User: Here is the target, GTP cyclohydrolase from Lacticaseibacillus sharpeae: MKEAGLMFSANKNRYATFGVLTRTSGPIVDAIWAIIDQNLQGVFPLQNLLKFSLKNKDGQLQVVFSEKDLDGGLAVDLNFDYSTDFPDAVFAYDDGNVQTVLLESEMD

And the starting minibinder: EVIFFVELEQTGDYVTVTIYIIDDQGNEREIRITFPKDSDILNIYVIITVDGEERVFEISYDEDTDEYVVTIEN

Structure prediction before any mutation:
Amino acid sequence: MKEAGLMFSANKNRYATFGVLTRTSGPIVDAIWAIIDQNLQGVFPLQNLLKFSLKNKDGQLQVVFSEKDLDGGLAVDLNFDYSTDFPDAVFAYDDGNVQTVLLESEMD
Amino acid sequence: EVIFFVELEQTGDYVTVTIYIIDDQGNEREIRITFPKDSDILNIYVIITVDGEERVFEISYDEDTDEYVVTIEN
């Protein structure tokens, strides 16, 4: 059995792009990593690209996890104020060595 | 019919929710979610599809009992 079926192992180096940090914040990026580590690992079969939609729920941030071809998902209400500066989504990408939170426009 | 079983464990620092799913044929599936107490997390909604039916499990803090609870939404 290869570890390729265990994407987003927490023992890898993790980064966020300048674009993500400018549009969101360090604490929000930290929350996304925590969701991956604590709420998604072992719950869903994670692939190398995860989508996190940033929703406005009565002025508070809701993060909605989705993945291509996944039948299911997870939404988390976070204790952060929603801001119209937030992108519609951020993505986490694991290339097998490093893991990065980035914007959709940065995935070209 | 699909049967859902939910167990909730609370330690000093963490909450663990285990969802057991039993389908019409008795096949079992286990989903386990852990999160820290006193974090930025207010609610967690786990969305699971079984046999074409979507089920939502809401994990939230109940102020009246001072405990986390799991509610199944259809």

Where do they meet?

Advisor: The binder's fourth strand pairs with a target strand through backbone hydrogen bonds to target Gly73, Ala75 and Asp77. Its third strand lies against the target's helical Gln38 and Asn39 and loop residue Val43. All structures and outcomes here are computational predictions, not measurements. Each candidate makes substitutions in the parent, the best binder so far, and replaces it only by improving on it.

User: What do aspartate 40 to serine and leucine 42 to methionine do to affinity?

Advisor: They lower predicted affinity. Met42 keeps leucine's contacts, but Ser40, in a loop, no longer rests against target Phe80. Binder Thr34 also loses its hydrogen bond to target Asn39.

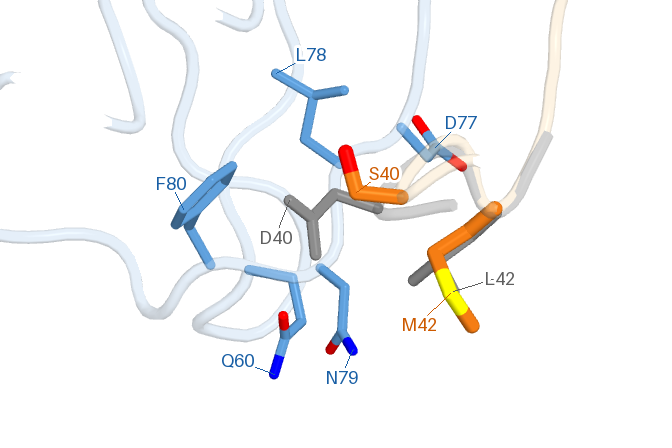
Leucine 42 to methionine and aspartate 40 to serine (old side chains gray, new orange), near target Asp77 and Phe80 (blue). Here and below, any dashes link polar atoms that lie close in one sampled model; the text goes by what most predictions agree on, which may be fewer bonds.

User: Are proline 36 to aspartate and aspartate 40 to proline favourable or unfavourable?

Advisor: Favourable in the prediction, so this becomes the parent. Asp36 trades packing against target Gln38 for a backbone hydrogen bond. Pro40 retains the contacts with target Asn79 and Phe80 and may stiffen its loop.

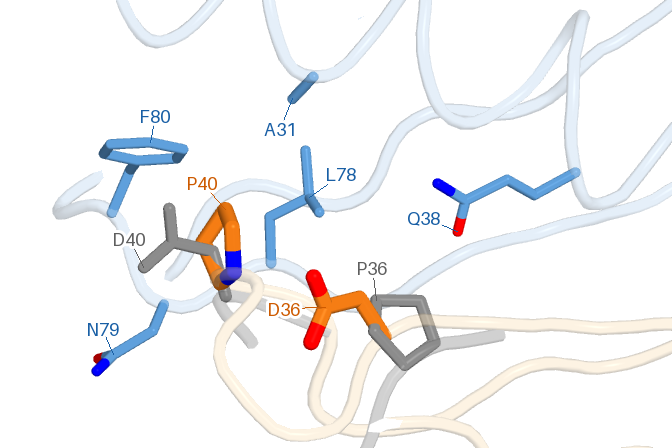
Aspartate 40 to proline and proline 36 to aspartate, near target Gln38 and Phe80.

User: Should we expect improvement from isoleucine 33 to arginine, isoleucine 44 to glycine, valine 46 to leucine and isoleucine 47 to leucine?

Advisor: No, expect a steep decline, with no reliable placement of the binder. Glycine removes the side chain that touches target Leu74 and Val76 and may destabilise the strand, though any of the four could contribute.

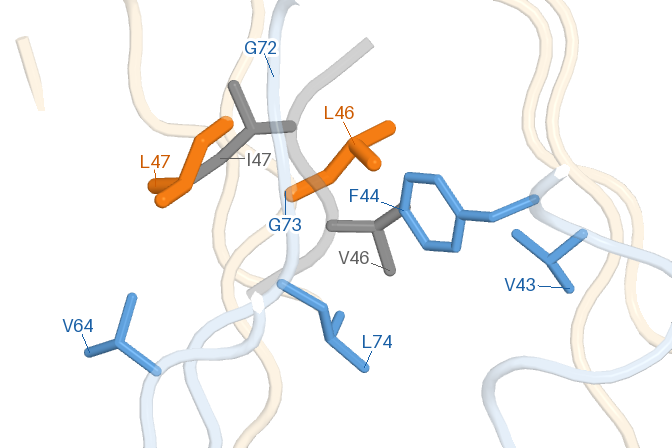
Isoleucine 47 to leucine and valine 46 to leucine, near target Phe44 and Leu74.

User: Do leucine 42 to phenylalanine and asparagine 43 to threonine leave binding intact?

Advisor: No, predicted binding suffers badly. Phe42 touches the same residues as leucine, while Thr43 loses the side-chain hydrogen bond to target Asp77. These contacts hardly explain so large a drop.

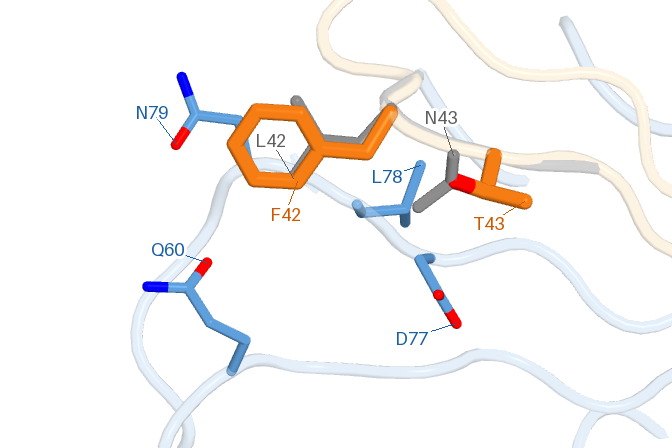
Leucine 42 to phenylalanine and asparagine 43 to threonine, near target Asp77 and Asn79.

User: How would you categorise isoleucine 44 to leucine with isoleucine 47 to tryptophan?

Advisor: Affinity-neutral as modelled, so the parent stays. Leu44 additionally reaches target Asn39, and Trp47 spreads onto target Leu74 and Ala75. Binder Tyr45 loses hold of target Asp77, possibly offsetting those gains.

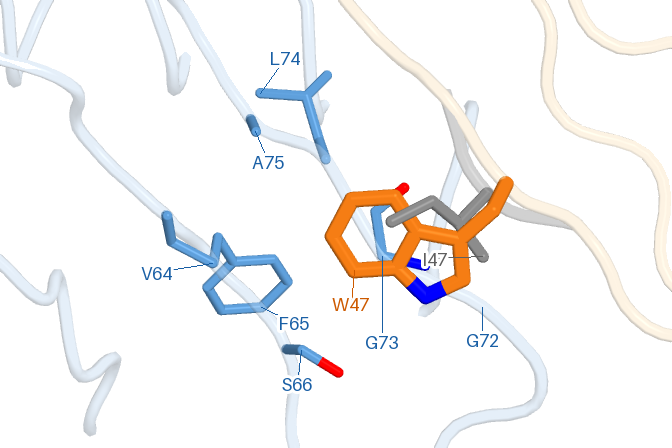
Isoleucine 47 to tryptophan, near target Gly73, Leu74 and Ala75.

User: Would isoleucine 33 to phenylalanine and tyrosine 45 to arginine tighten or loosen the grip?

Advisor: They are predicted to loosen it greatly. Phe33 gains contact with target Val43, but Arg45 loses tyrosine's packing and its hydrogen bonds to target Lys57 and Asp77. A positive charge near that lysine may also be unwelcome.

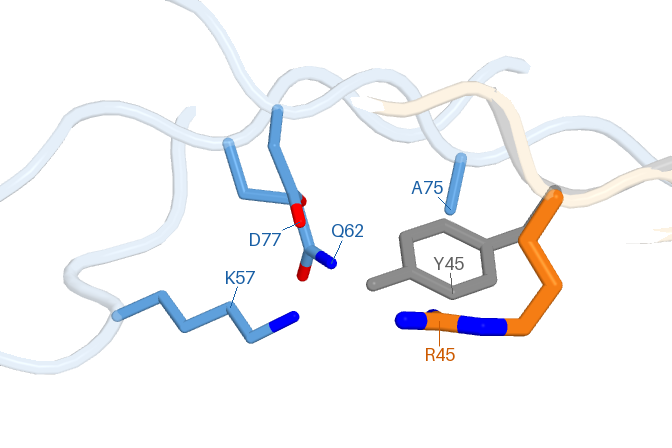
Tyrosine 45 to arginine, near target Lys57 and Asp77.

User: How do isoleucine 41 to arginine and isoleucine 44 to valine affect affinity?

Advisor: Computed affinity falls. Arg41 adds hydrogen bonds to target Ala34, Gln38 and Asn39, and Val44 keeps isoleucine's partners, so the contacts don't explain it. Burying arginine's charge may cost more than those bonds repay.

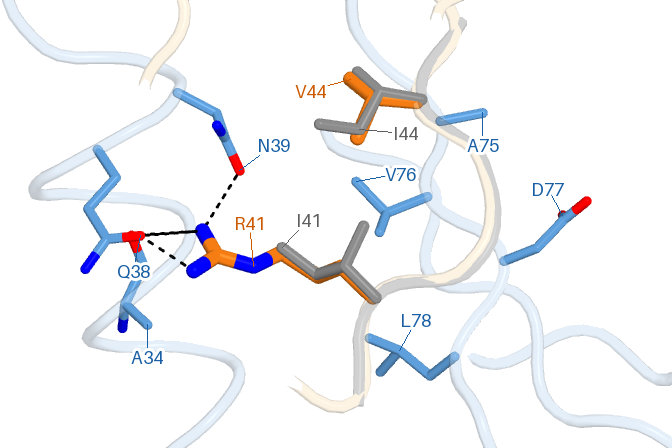
Isoleucine 41 to arginine and isoleucine 44 to valine, near target Gln38 and Val76.

User: Is isoleucine 33 to valine with aspartate 36 to leucine favourable or unfavourable?

Advisor: Unfavourable, by prediction. Val33 adds contact with target Val43 and Leu36 preserves the backbone bond to target Gln38, leaving the cause unclear.

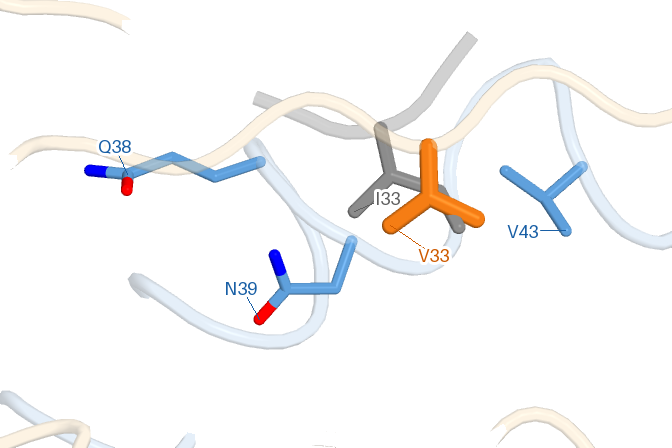
Isoleucine 33 to valine, near target Asn39 and Val43.

User: If we introduce isoleucine 44 to tyrosine and valine 46 to lysine, should the binder improve?

Advisor: No, expect a large decline; no dependable bound arrangement emerges. Tyrosine may be too bulky where isoleucine meets target Leu74 and Val76, and lysine brings charge where valine skims a hydrophobic patch.

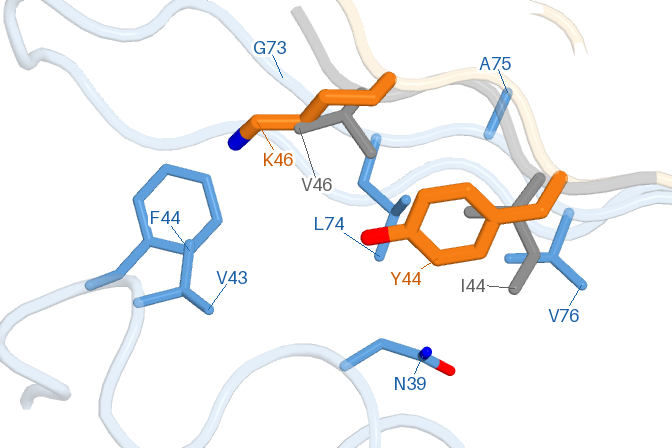
Isoleucine 44 to tyrosine and valine 46 to lysine, near target Phe44 and Val76.

User: Does binding survive asparagine 43 to isoleucine and tyrosine 45 to glutamine?

Advisor: Yes, predicted binding is essentially untouched, and the parent stays. Side-chain hydrogen bonds to target Lys57 and Asp77 disappear while backbone pairing persists. Losing those bonds therefore seems insufficient to explain the earlier declines.

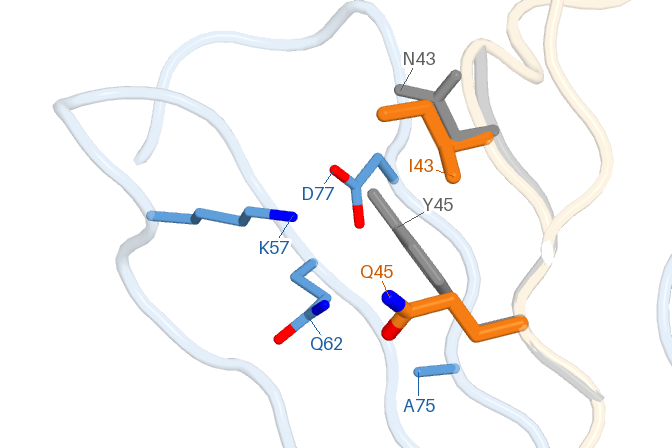
Tyrosine 45 to glutamine and asparagine 43 to isoleucine, near target Lys57 and Asp77.

User: Categorise tyrosine 20 to lysine, isoleucine 33 to valine, phenylalanine 35 to isoleucine and isoleucine 47 to threonine.

Advisor: Predicted to be affinity-neutral, and not kept. Thr47 gives up packing against target Gly72 and Gly73 but holds its backbone bond. Val33 still touches target Asn39, binder position 35 remains peripheral, and position 20 makes no lasting contact.

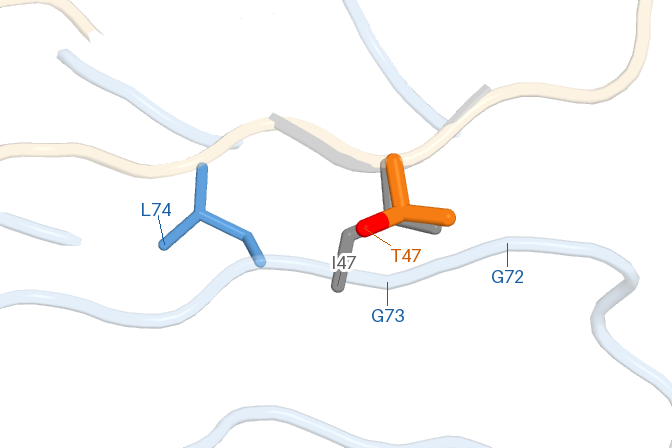
Isoleucine 47 to threonine, near target Gly72 and Gly73.

User: Would isoleucine 44 to tryptophan and valine 46 to leucine tighten or loosen the grip?

Advisor: Loosen it sharply, as modelled. Trp44 gains a hydrogen bond to target Asn39 but leaves target Val76, while Leu46 presses against target Phe44 and Leu74. The added bulk may crowd the paired strands.

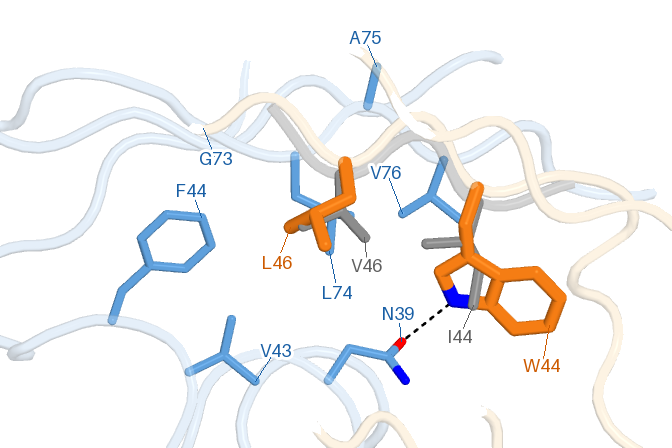
Isoleucine 44 to tryptophan and valine 46 to leucine, near target Asn39 and Leu74.

User: What happens to affinity with isoleucine 31 to lysine, isoleucine 44 to leucine, isoleucine 47 to tryptophan and valine 56 to threonine?

Advisor: Predicted affinity rises, making this the parent. Leu44 and Trp47 repeat the contacts they make as a neutral pair, which suggests the other substitutions matter. Lys31 keeps its packing against target Val43 and adds a hydrogen bond to that residue's backbone. Thr56 has no consistent target contact, but could act indirectly.

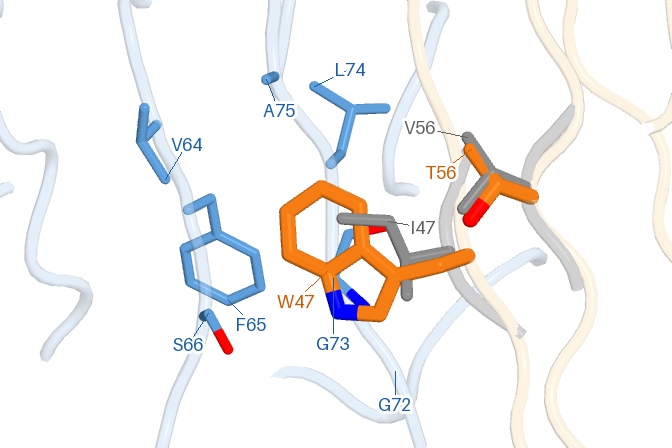
Isoleucine 47 to tryptophan and valine 56 to threonine, with target Gly73 and Leu74.

User: Are phenylalanine 35 to histidine, aspartate 36 to isoleucine, valine 46 to leucine and threonine 49 to tyrosine favourable or unfavourable?

Advisor: Strongly unfavourable in the prediction. Ile36, Leu46 and Tyr49 add packing against target Gln38, Leu74 and Asp71 respectively, His35 stays marginal, and binder Lys31 stops packing against target Val43. Leu46 recurs in large declines, making it a suspect, though it is never isolated.

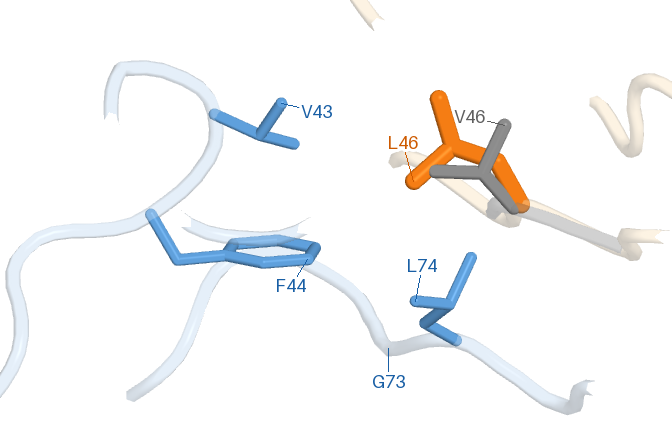
Valine 46 to leucine, near target Phe44 and Leu74.

User: Should tyrosine 45 to methionine and valine 46 to serine improve the binder?

Advisor: No, expect a severe decline, with the binder's position left uncertain. Methionine cannot reproduce tyrosine's bond to target Lys57, but glutamine is tolerated without it. Suspicion falls more on serine, which replaces a strand-favouring hydrophobic residue beside target Phe44.

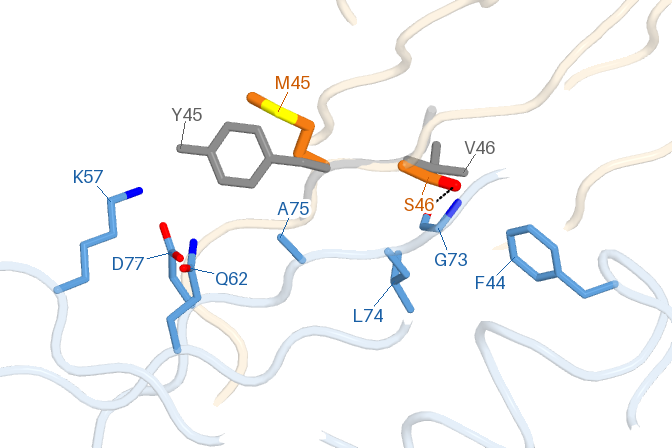
Tyrosine 45 to methionine and valine 46 to serine, near target Lys57 and Phe44.

User: Do phenylalanine 35 to isoleucine and isoleucine 48 to phenylalanine leave binding intact?

Advisor: Yes, and predicted binding improves, so both are kept. Where Ile48 only grazes target Asp71 and Gly72, Phe48 settles against target Val43 and Phe44. Ile35 stays peripheral, and binder Asp36 loses its bond to target Gln38. The aromatic packing plausibly helps, although the substitutions' effects cannot be separated.

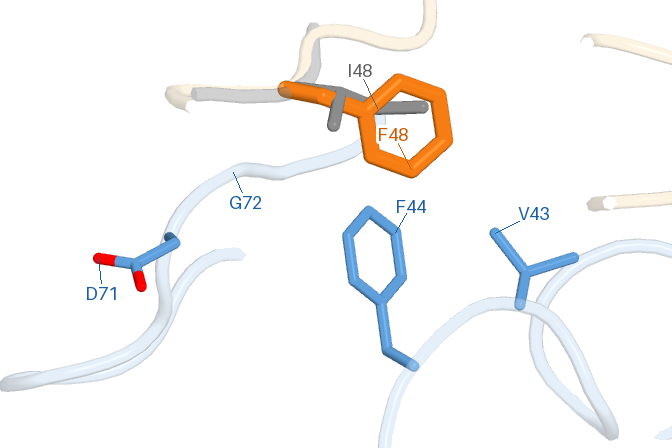
Isoleucine 48 to phenylalanine, near target Val43 and Phe44.

User: Which design is best overall?

Advisor: That last candidate, predicted to bind far better than the start: EVIFFVELEQTGDYVTVTIYIIDDQGNEREKRITIDKDSPILNLYVWFTVDGEERTFEISYDEDTDEYVVTIEN

It carries Lys31, Ile35, Asp36, Pro40, Leu44, Trp47, Phe48 and Thr56, and its interface is confidently modelled.

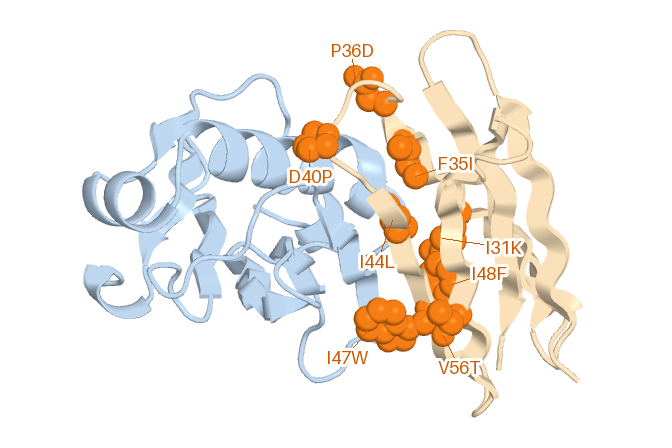
The final complex, target pale blue and binder pale orange, with substituted side chains as orange spheres.

User: What does this target want from a binder?

Advisor: The predictions favour a strand, binder positions 42 to 49, paired with the target backbone from Asp77 to Asp71. Along it they favour medium aliphatic side chains at 42 and 44, valine at 46, and phenylalanine at 48 against target Val43 and Phe44. Binder positions 43, 45 and 47 tolerate some variety while backbone pairing holds. Binder Pro40 beside target Phe80, and Lys31 beside target Val43, each belong to an improving combination.

They disfavour candidates with glycine or large aromatics at binder position 44, leucine, lysine or serine at 46, or arginine at 41 or 45, although each comes with other substitutions. Extra contacts alone do not ensure better predicted binding.